Substitutions in a nanobody directed at a Fido domain-containing protein

The starting design was a 118-residue nanobody modelled against a mostly helical surface of a Fido domain-containing protein from Bacillaceae. All structures were computed, and every change in binding reported here was predicted rather than measured. Residues are numbered sequentially along each chain, not by an antibody scheme.

Target: MIERLYPEELRYIHDAMLRRYGGLPGEKDPGMVEYVCEKPFTILFGEEQYPSLFEKAAVYMIAIATGHYFSDGNKRTAVMAAYSFLMKNGYELIVSDDELFEMCIKVAKKEVCQKELASWLSKNSRVSSGDYMDDEE

Starting design: QVQLQESGGGLVQPGGSLRLSCIASGRTVRDYALGWFRQVPGKERTFVSGISDDGENKYYVNSVKGRFTISRDRAKNTVYLQMNSLKPEDTAVYYCAALDTERFRFYWGQGTQVTVSS

Predicted complex (target, then binder):
């Protein structure tokens, strides 16, 4: 139903960010990338902890931006991971690159909670109609 | 503008092999990480494999590890996916992708059909 991020996809995104922007390579705990990719799909006592698409996207973004799973590049990786997750589930973020990255900075500073971020992502997404939009009209 | 053109899809029996190619055009495409996604009808695109801009780092989802090999020719701006030991579950449209780290988006090709059957 909702497609999750793969660990190798996240590693691929992270590598691209480091190669473009610099920083130390590597993961602080290799098992934690697998954990973070599954975290939005956590079930406790038979209940999904993050049932909506935008709650799941917010969990990815917070966990990657604040969890220090990579040595460097966590904020940019978090941004692209959230974008990729929403896109593969049929939604496109419609904010500027700068607005998205500034939101991620607030997330990393713990100035935005998960509920607020999920709401923000929901308000700033629309259903994809091909490959974003220009609709070439 | 980045443009991507896939080729090499087709019909193959289980256990067979195919090699996909994707030519990227645009002066900055040499600096992009490249990859392959696939889409099964009724689902969205899913990651298959990726390769770093310099070709040194390669990434595979677990379901294709050991069977698929990604490579690139930076001089020709081409990425390849060698697909061996193909299974019916590998049937999909395969899309070439270029990762734009500044705009936080993928650029896509038109796709090439791979069918593993009968």
């Amino acid at each position: 139903m909702i497609e999750r991020l793969y660990p190798e996809e996240l590693r691929y995104i992270h590598d691209a960010m480091l190669r473009r922007y610099g920083g130390l390579p590597g993961e602080k705990d290799p098992g934690m990338v697998e954990y973070v990719c599954e975290k939005p799909f956590t079930i406790l006592f038979g209940e999904e902890q993050y049932p909506s698409l935008f709650e799941k996207a917010a969990v990815y973004m917070i966990a990657i931006a604040t969890g220090h799973y990579f040595s460097d590049g966590n904020k940019r990786t978090a941004v692209m991971a959230a974008y990729s997750f929403l896109m593969k589930n049929g939604y496109e973020l419609i904010v500027s690159d700068d607005e998205l990255f500034e939101m991620c900075i607030k997330v990393a500073k713990k100035e935005v909670c998960q509920k607020e971020l999920a709401s923000w992502l929901s308000k700033n997404s629309r259903v994809s109609s091909g490959d974003y939009m220009d609709d070439e009209e | 503008q980045v443009q991507l053109q896939e080729s090499g899809g087709g019909l193959v029996q289980p256990g067979g092999s195919l090699r996909l190619s994707c030519i990227a055009s645009g002066r900055t495409v040499r600096d992009y990480a490249l990859g392959w996604f696939r889409q099964v009808p009724g689902k969205e695109r899913t990651f298959v494999s990726g390769i770093s801009d310099d070709g040194e780092n390669k990434y595979y989802v677990n379901s294709v590890k050991g069977r698929f090999t990604i490579s690139r020719d930076r001089a020709k701006n081409t990425v390849y996916l060698q697909m061996n030991s193909l299974k019916p579950e590998d049937t999909a449209v395969y899309y070439c992708a270029a990762l734009d780290t500044e705009r936080f988006r993928f650029y896509w090709g038109q796709g090439t059909q791979v069918t593993v059957s009968s």

The binder's CDR1, CDR2 and framework Phe47 lay along the target helix carrying Glu8, Tyr12, Asp15 and Arg19. CDR3 covered target Met17, Val79 and Met80 and formed a salt bridge with Arg20. This design was the initial reference, the best so far, on which substitutions were made and against which they were judged.

Trial 1 introduced p.Glu56Gly/p.Phe106Tyr. Binder Glu56, in CDR2, had no persistent target contact, while Phe106, in CDR3, lay against target Tyr12 and Met80. With these in place, the target was predicted to be engaged better, and the variant became the reference. Tyr106 kept the ring's contacts and also reached target Met87, whereas Gly56 made none. Extended packing may have helped, as may removing a negative charge facing an acidic target.

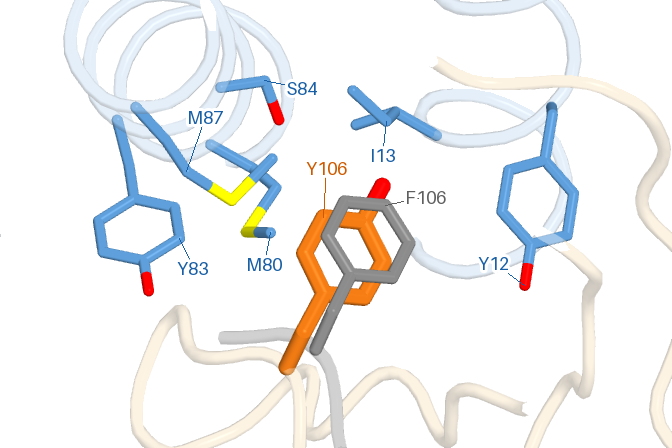
Close-up of p.Phe106Tyr with target Tyr12, Met80 and Met87, showing the old side chain in gray, the new in orange and target residues in blue. These views use one predicted model apiece and draw its polar contacts as dashes; the text goes by what most predictions agree on, which may be fewer bonds.

Trial 2 made p.Thr101Pro/p.Arg103Lys in CDR3, where Thr101 touched target Ala16, Met17 and Arg20, and Arg103 rested against target Asp97. The variant was expected to be better able to bind and replaced the reference. Pro101 retained Met17 and Arg20, and Lys103 formed a salt bridge with Asp97. Proline may have stiffened the loop, but its effect was not separated from the lysine's.

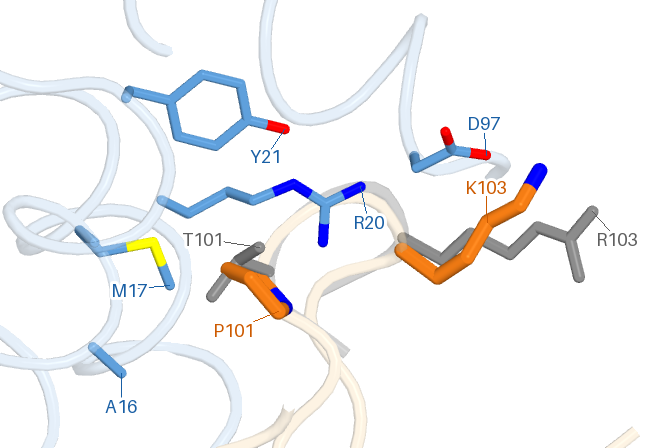
Close-up of p.Thr101Pro/p.Arg103Lys with target Met17, Arg20 and Asp97.

Trial 3 tested p.Ser52Phe/p.Tyr59Ala in CDR2. Ser52 grazed target Asp15 and Arg19, while Tyr59 spanned target Glu8, Arg11, Tyr12 and Asp15. Predicted binding favored the reference by a wide margin. The variant could not be placed reliably, perhaps because alanine cannot supply the ring's broad packing surface.

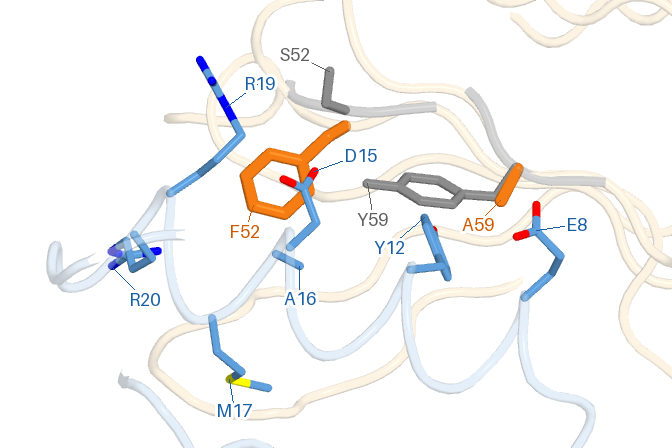
Close-up of p.Ser52Phe/p.Tyr59Ala laid onto the reference pose, with target Glu8, Tyr12, Asp15 and Arg19.

In trial 4, p.Tyr32Arg/p.Gly50Tyr replaced a CDR1 tyrosine that brushed target Arg20 and a CDR2 glycine just within reach of target Tyr12. The pair weakened predicted binding. Arg32 found no lasting partner. Tyr50 packed against Tyr12, and binder Tyr106 gained hydrogen bonds, but binder Ala33 and Leu34 lost their hold on Tyr12, suggesting that the new ring disturbed its seating.

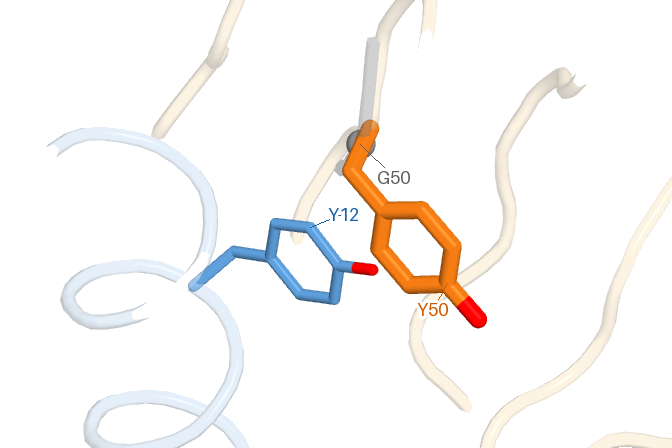
Close-up of p.Gly50Tyr with target Tyr12.

Trial 5 evaluated p.Tyr59Lys/p.Pro101Trp, removing the ring along the target's Glu8 to Asp15 stretch and the proline against target Met17 and Arg20. This binder was computed to bind far more weakly than the reference, and no dependable pose emerged. Lysine might have complemented the nearby acids, but lost aromatic packing or the bulk of Trp101 may have outweighed that.

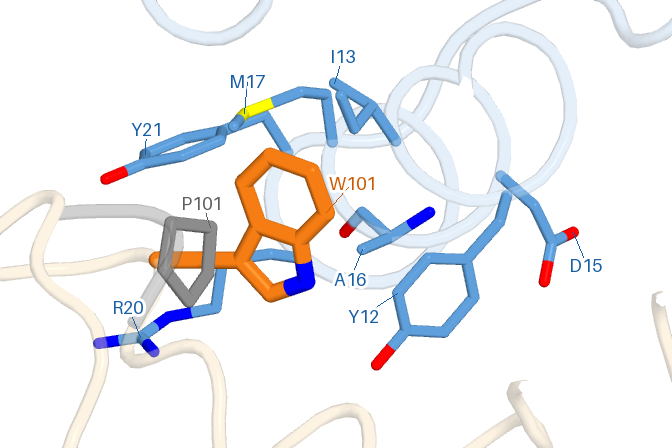
Close-up of p.Pro101Trp laid onto the reference pose, with target Met17 and Arg20.

Trial 6 combined p.Gly50Trp/p.Tyr106Trp. Gly50 bordered target Tyr12, and Tyr106 sat on target Met80 and Met87. With both tryptophans present, modelled engagement was much worse. The binding mode was uncertain, and crowding by either large ring was a possible cause.

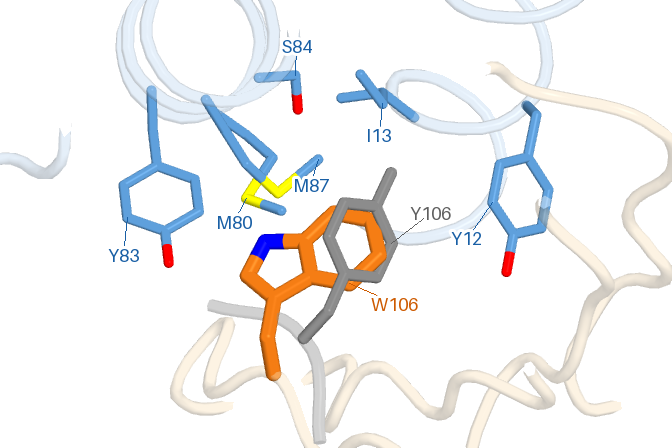
Close-up of p.Tyr106Trp laid onto the reference pose, with target Tyr12, Met80 and Met87.

Trial 7 introduced p.Gly35Ser/p.Tyr59Leu, altering a CDR1 glycine at the edge of target Tyr12 and the broadly packed CDR2 tyrosine. The variant was expected to be far less able to bind. Ser35 hydrogen-bonded to Tyr12, but Leu59 reached only target Arg11 and Tyr12, and binder Tyr60 lost its backbone hydrogen bond to target Glu8. Hydrophobicity alone apparently did not replace the ring's reach.

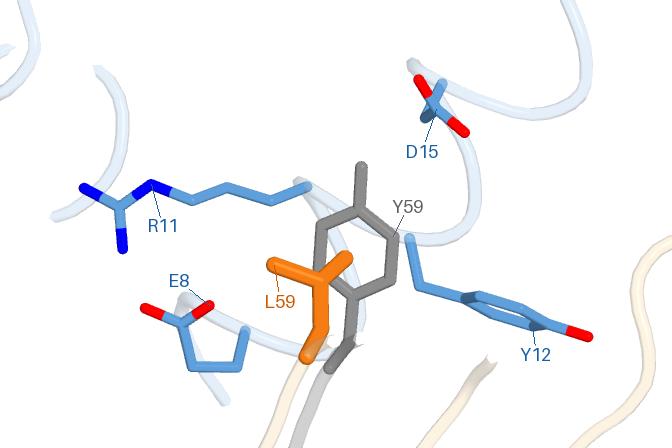
Close-up of p.Tyr59Leu with target Glu8, Arg11, Tyr12 and Asp15.

Trial 8 made p.Ser52Tyr/p.Asp53Leu in CDR2, where Ser52 lightly touched target Asp15 and Arg19, and Asp53 formed a salt bridge with Arg19. The predicted advantage went to the reference. Tyr52 packed along the helix and hydrogen-bonded to the backbone of target Tyr12 and Ala16, but Leu53 had no stable contact and binder Asp54 no longer packed on Arg19. The added packing seemingly failed to repay the lost charge pairing.

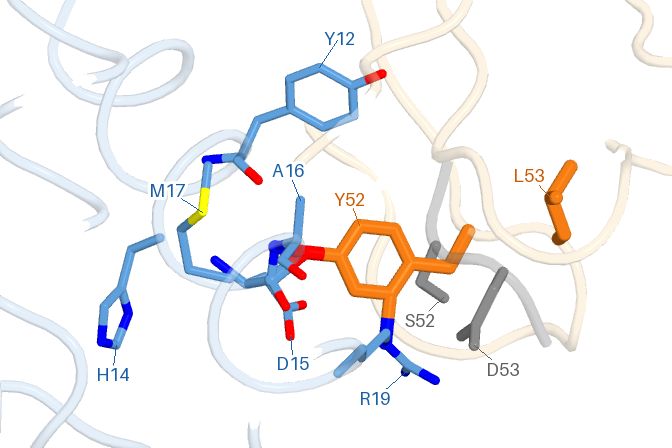
Close-up of p.Ser52Tyr/p.Asp53Leu with target Tyr12, Asp15, Ala16 and Arg19.

Trial 9 tested p.Leu99Phe/p.Phe104Met in CDR3. Leu99 touched target Tyr12, Ile13 and Ala16, while Phe104 nestled among target Met17, Arg76, Val79, Met80, Asp97 and Phe101. The pair greatly weakened predicted binding. Phe99 exchanged Tyr12 for Met80, which binder Tyr106 lost, and Met104 kept only Val79, Met80 and Asp97. This largely hydrophobic patch probably required a particular shape as well as nonpolar chemistry.

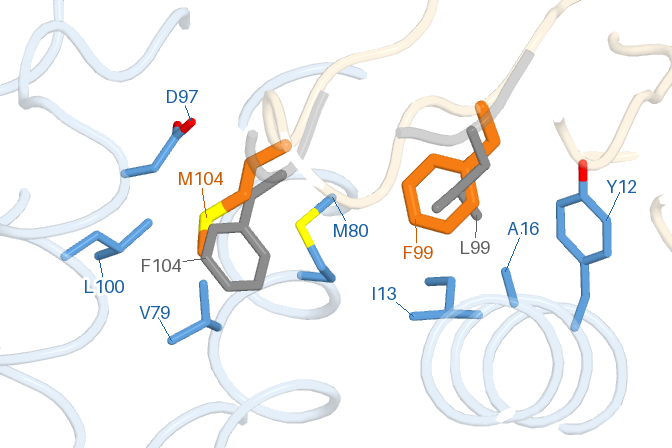
Close-up of p.Leu99Phe/p.Phe104Met with target Tyr12, Ile13, Val79 and Met80.

Trial 10 evaluated p.Leu34Gln/p.Gly50Leu. The backbone of Leu34, in CDR1, hydrogen-bonded to target Tyr12, which Gly50 scarcely reached. This binder was computed to bind about as strongly as the reference, which was retained. The pose shifted, Gln34 lost the hydrogen bond, and Leu50 packed on Tyr12 while binder Phe47 left it. New salt bridges from binder Glu44 and Arg45 to target Arg4 and Glu3, respectively, may have compensated.

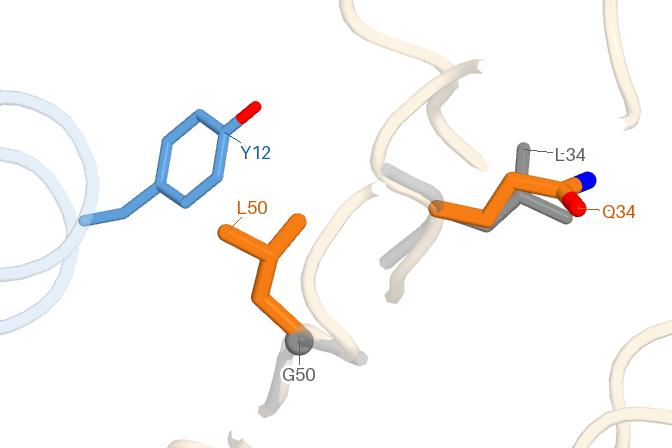
Close-up of p.Leu34Gln/p.Gly50Leu with target Tyr12, the earlier binder laid onto the new pose.

Trial 11 introduced p.Asn57Ser/p.Glu102Asp. Asn57, in CDR2, hydrogen-bonded to target Asp15, and Glu102, in CDR3, paired with target Arg20. Predicted engagement was about equal, so the reference stayed. Ser57 only skimmed Asp15, while Asp102 preserved the salt bridge and added a hydrogen bond to target Tyr21. The effects may have been small or may have cancelled.

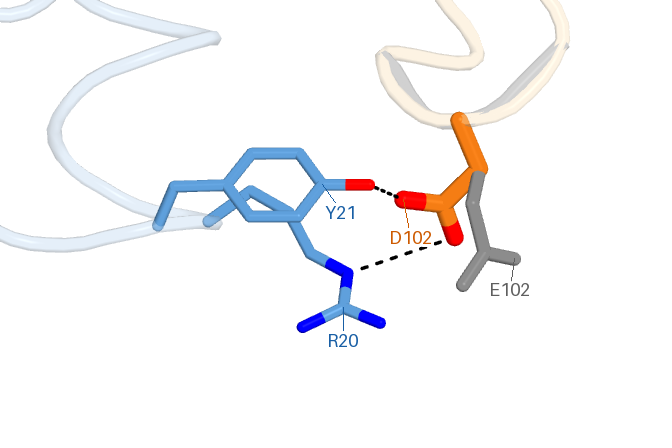
Close-up of p.Glu102Asp with target Arg20 and Tyr21.

In trial 12, p.Leu34Tyr/p.Phe104Trp changed the residue whose backbone held target Tyr12 and the ring seated by target Met17, Val79 and Met80. The variant was expected to be much less able to bind. Tyr34 kept the backbone bond, but Trp104 lost both methionines, and binder Leu99 lost target Ile13. The larger ring may have seated poorly, although Tyr34 could also have contributed.

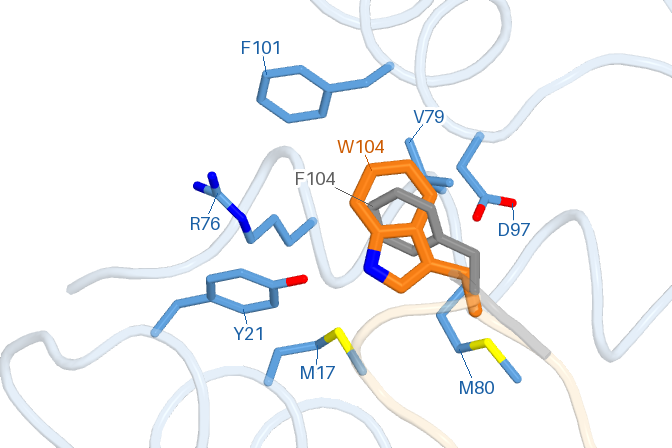
Close-up of p.Phe104Trp with target Met17, Val79, Met80 and Phe101.

Trial 13 made p.Lys103Arg/p.Arg105Lys in CDR3, where Lys103 paired with target Asp97 and Arg105 grazed target Met80 and Tyr83. Predicted binding was roughly tied, and the reference was kept. Arg103 made only marginal contact with Asp97, while Lys105 packed against Tyr83. The salt bridge therefore seemed either a modest contributor or one that this packing could offset.

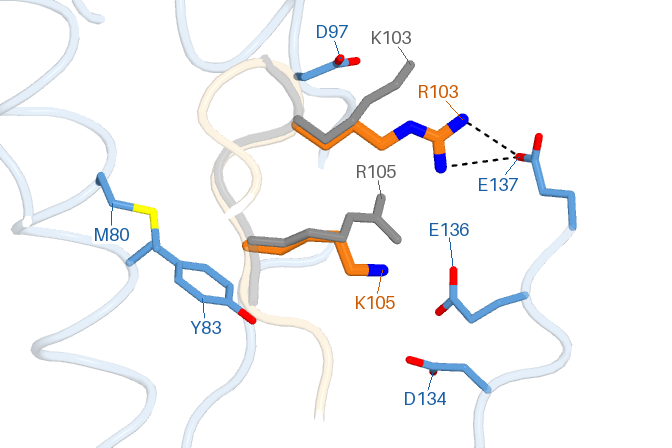
Close-up of p.Lys103Arg/p.Arg105Lys with target Met80, Tyr83 and Asp97.

Trial 14 tested p.Gly35Arg/p.Gly50Asn, replacing glycines that flanked target Tyr12. The pair sharply weakened predicted binding, and the variant had no credible pose. Burying charged or polar groups beside that ring may have been costly. Size at position 50 was an insufficient explanation, since leucine had been accommodated there.

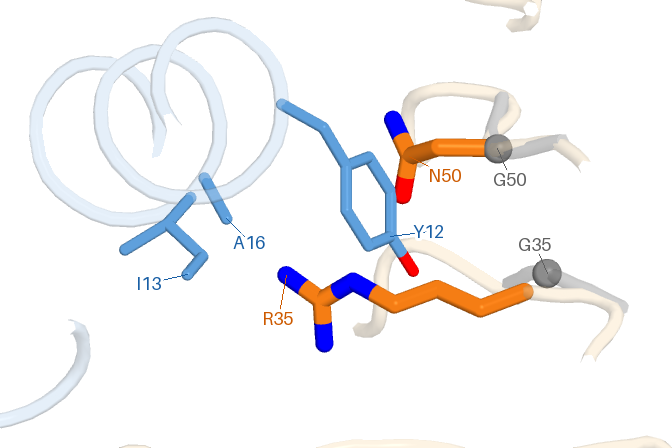
Close-up of p.Gly35Arg/p.Gly50Asn laid onto the reference pose, with target Tyr12, Ile13 and Ala16.

Trial 15 evaluated p.Ala33Arg/p.Asp53Asn. Ala33, in CDR1, packed against target Tyr12, and Asp53 paired with target Arg19. This binder was computed to bind far more weakly, and its placement was unresolved. Arginine may have crowded Tyr12, while neutral asparagine could not form the salt bridge.

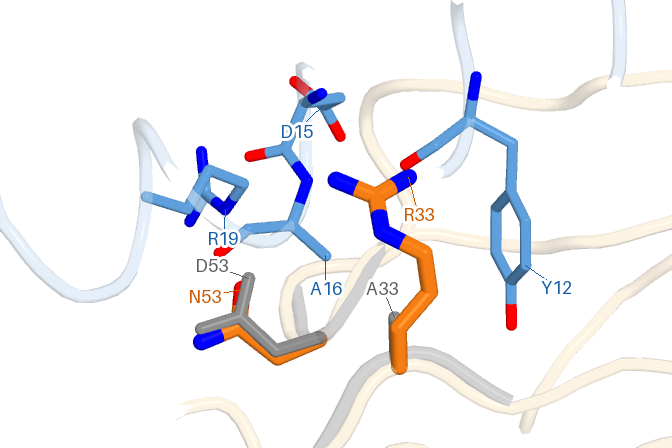
Close-up of p.Ala33Arg/p.Asp53Asn laid onto the reference pose, with target Tyr12 and Arg19.

Trial 16 combined p.Tyr59Ser/p.Tyr106Trp, replacing the rings on the target's Glu8 to Asp15 stretch and on its Met80 and Met87. Modelled engagement was far worse, with no trustworthy pose. Both changes echoed earlier losses, so the missing ring at 59, the larger ring at 106, or both could have been responsible.

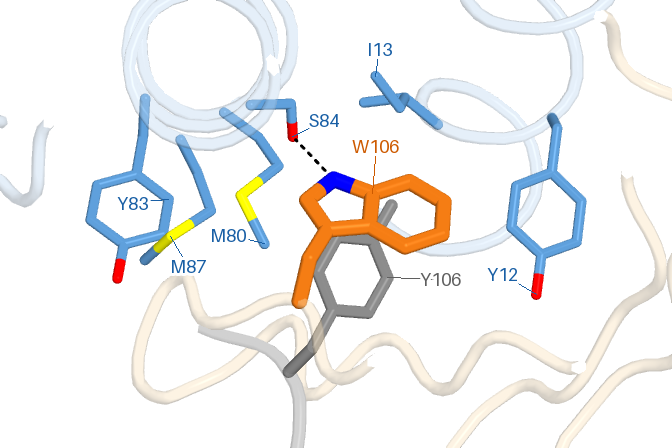
Close-up of p.Tyr106Trp with target Tyr12, Met80 and Met87.

The best design overall came from trial 2 and carried p.Glu56Gly/p.Thr101Pro/p.Arg103Lys/p.Phe106Tyr. It was predicted to bind better than the starting design, with a confidently modelled interface.

Final design: QVQLQESGGGLVQPGGSLRLSCIASGRTVRDYALGWFRQVPGKERTFVSGISDDGGNKYYVNSVKGRFTISRDRAKNTVYLQMNSLKPEDTAVYYCAALDPEKFRYYWGQGTQVTVSS

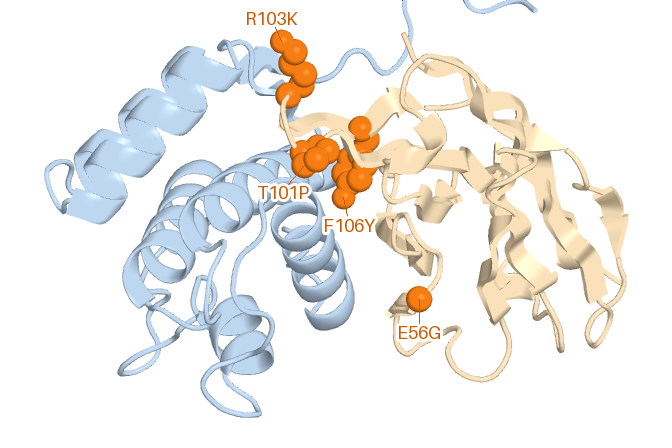
The final complex, with the target in pale blue, the binder in pale orange and side chains that differ from the start as orange spheres.

Because substitutions came in pairs, preferences at single positions remained inferences. The predictions favored binder Tyr59 along the target's Glu8 to Asp15 stretch, with Ala33, Gly35 and the Leu34 backbone around target Tyr12. In CDR3, they favored Leu99 and Phe104 on the hydrophobic patch, proline at 101 and tyrosine at 106 beside target Met80 and Met87. Acidic residues at binder positions 53 and 102 suited target Arg19 and Arg20, while lysine and arginine were both tolerated at 103 and 105. The predictions argued against replacing Tyr59, neutralizing Asp53, placing tryptophan at 101, 104 or 106, and introducing arginine at 33 or 35 or an aromatic ring at 50, next to target Tyr12.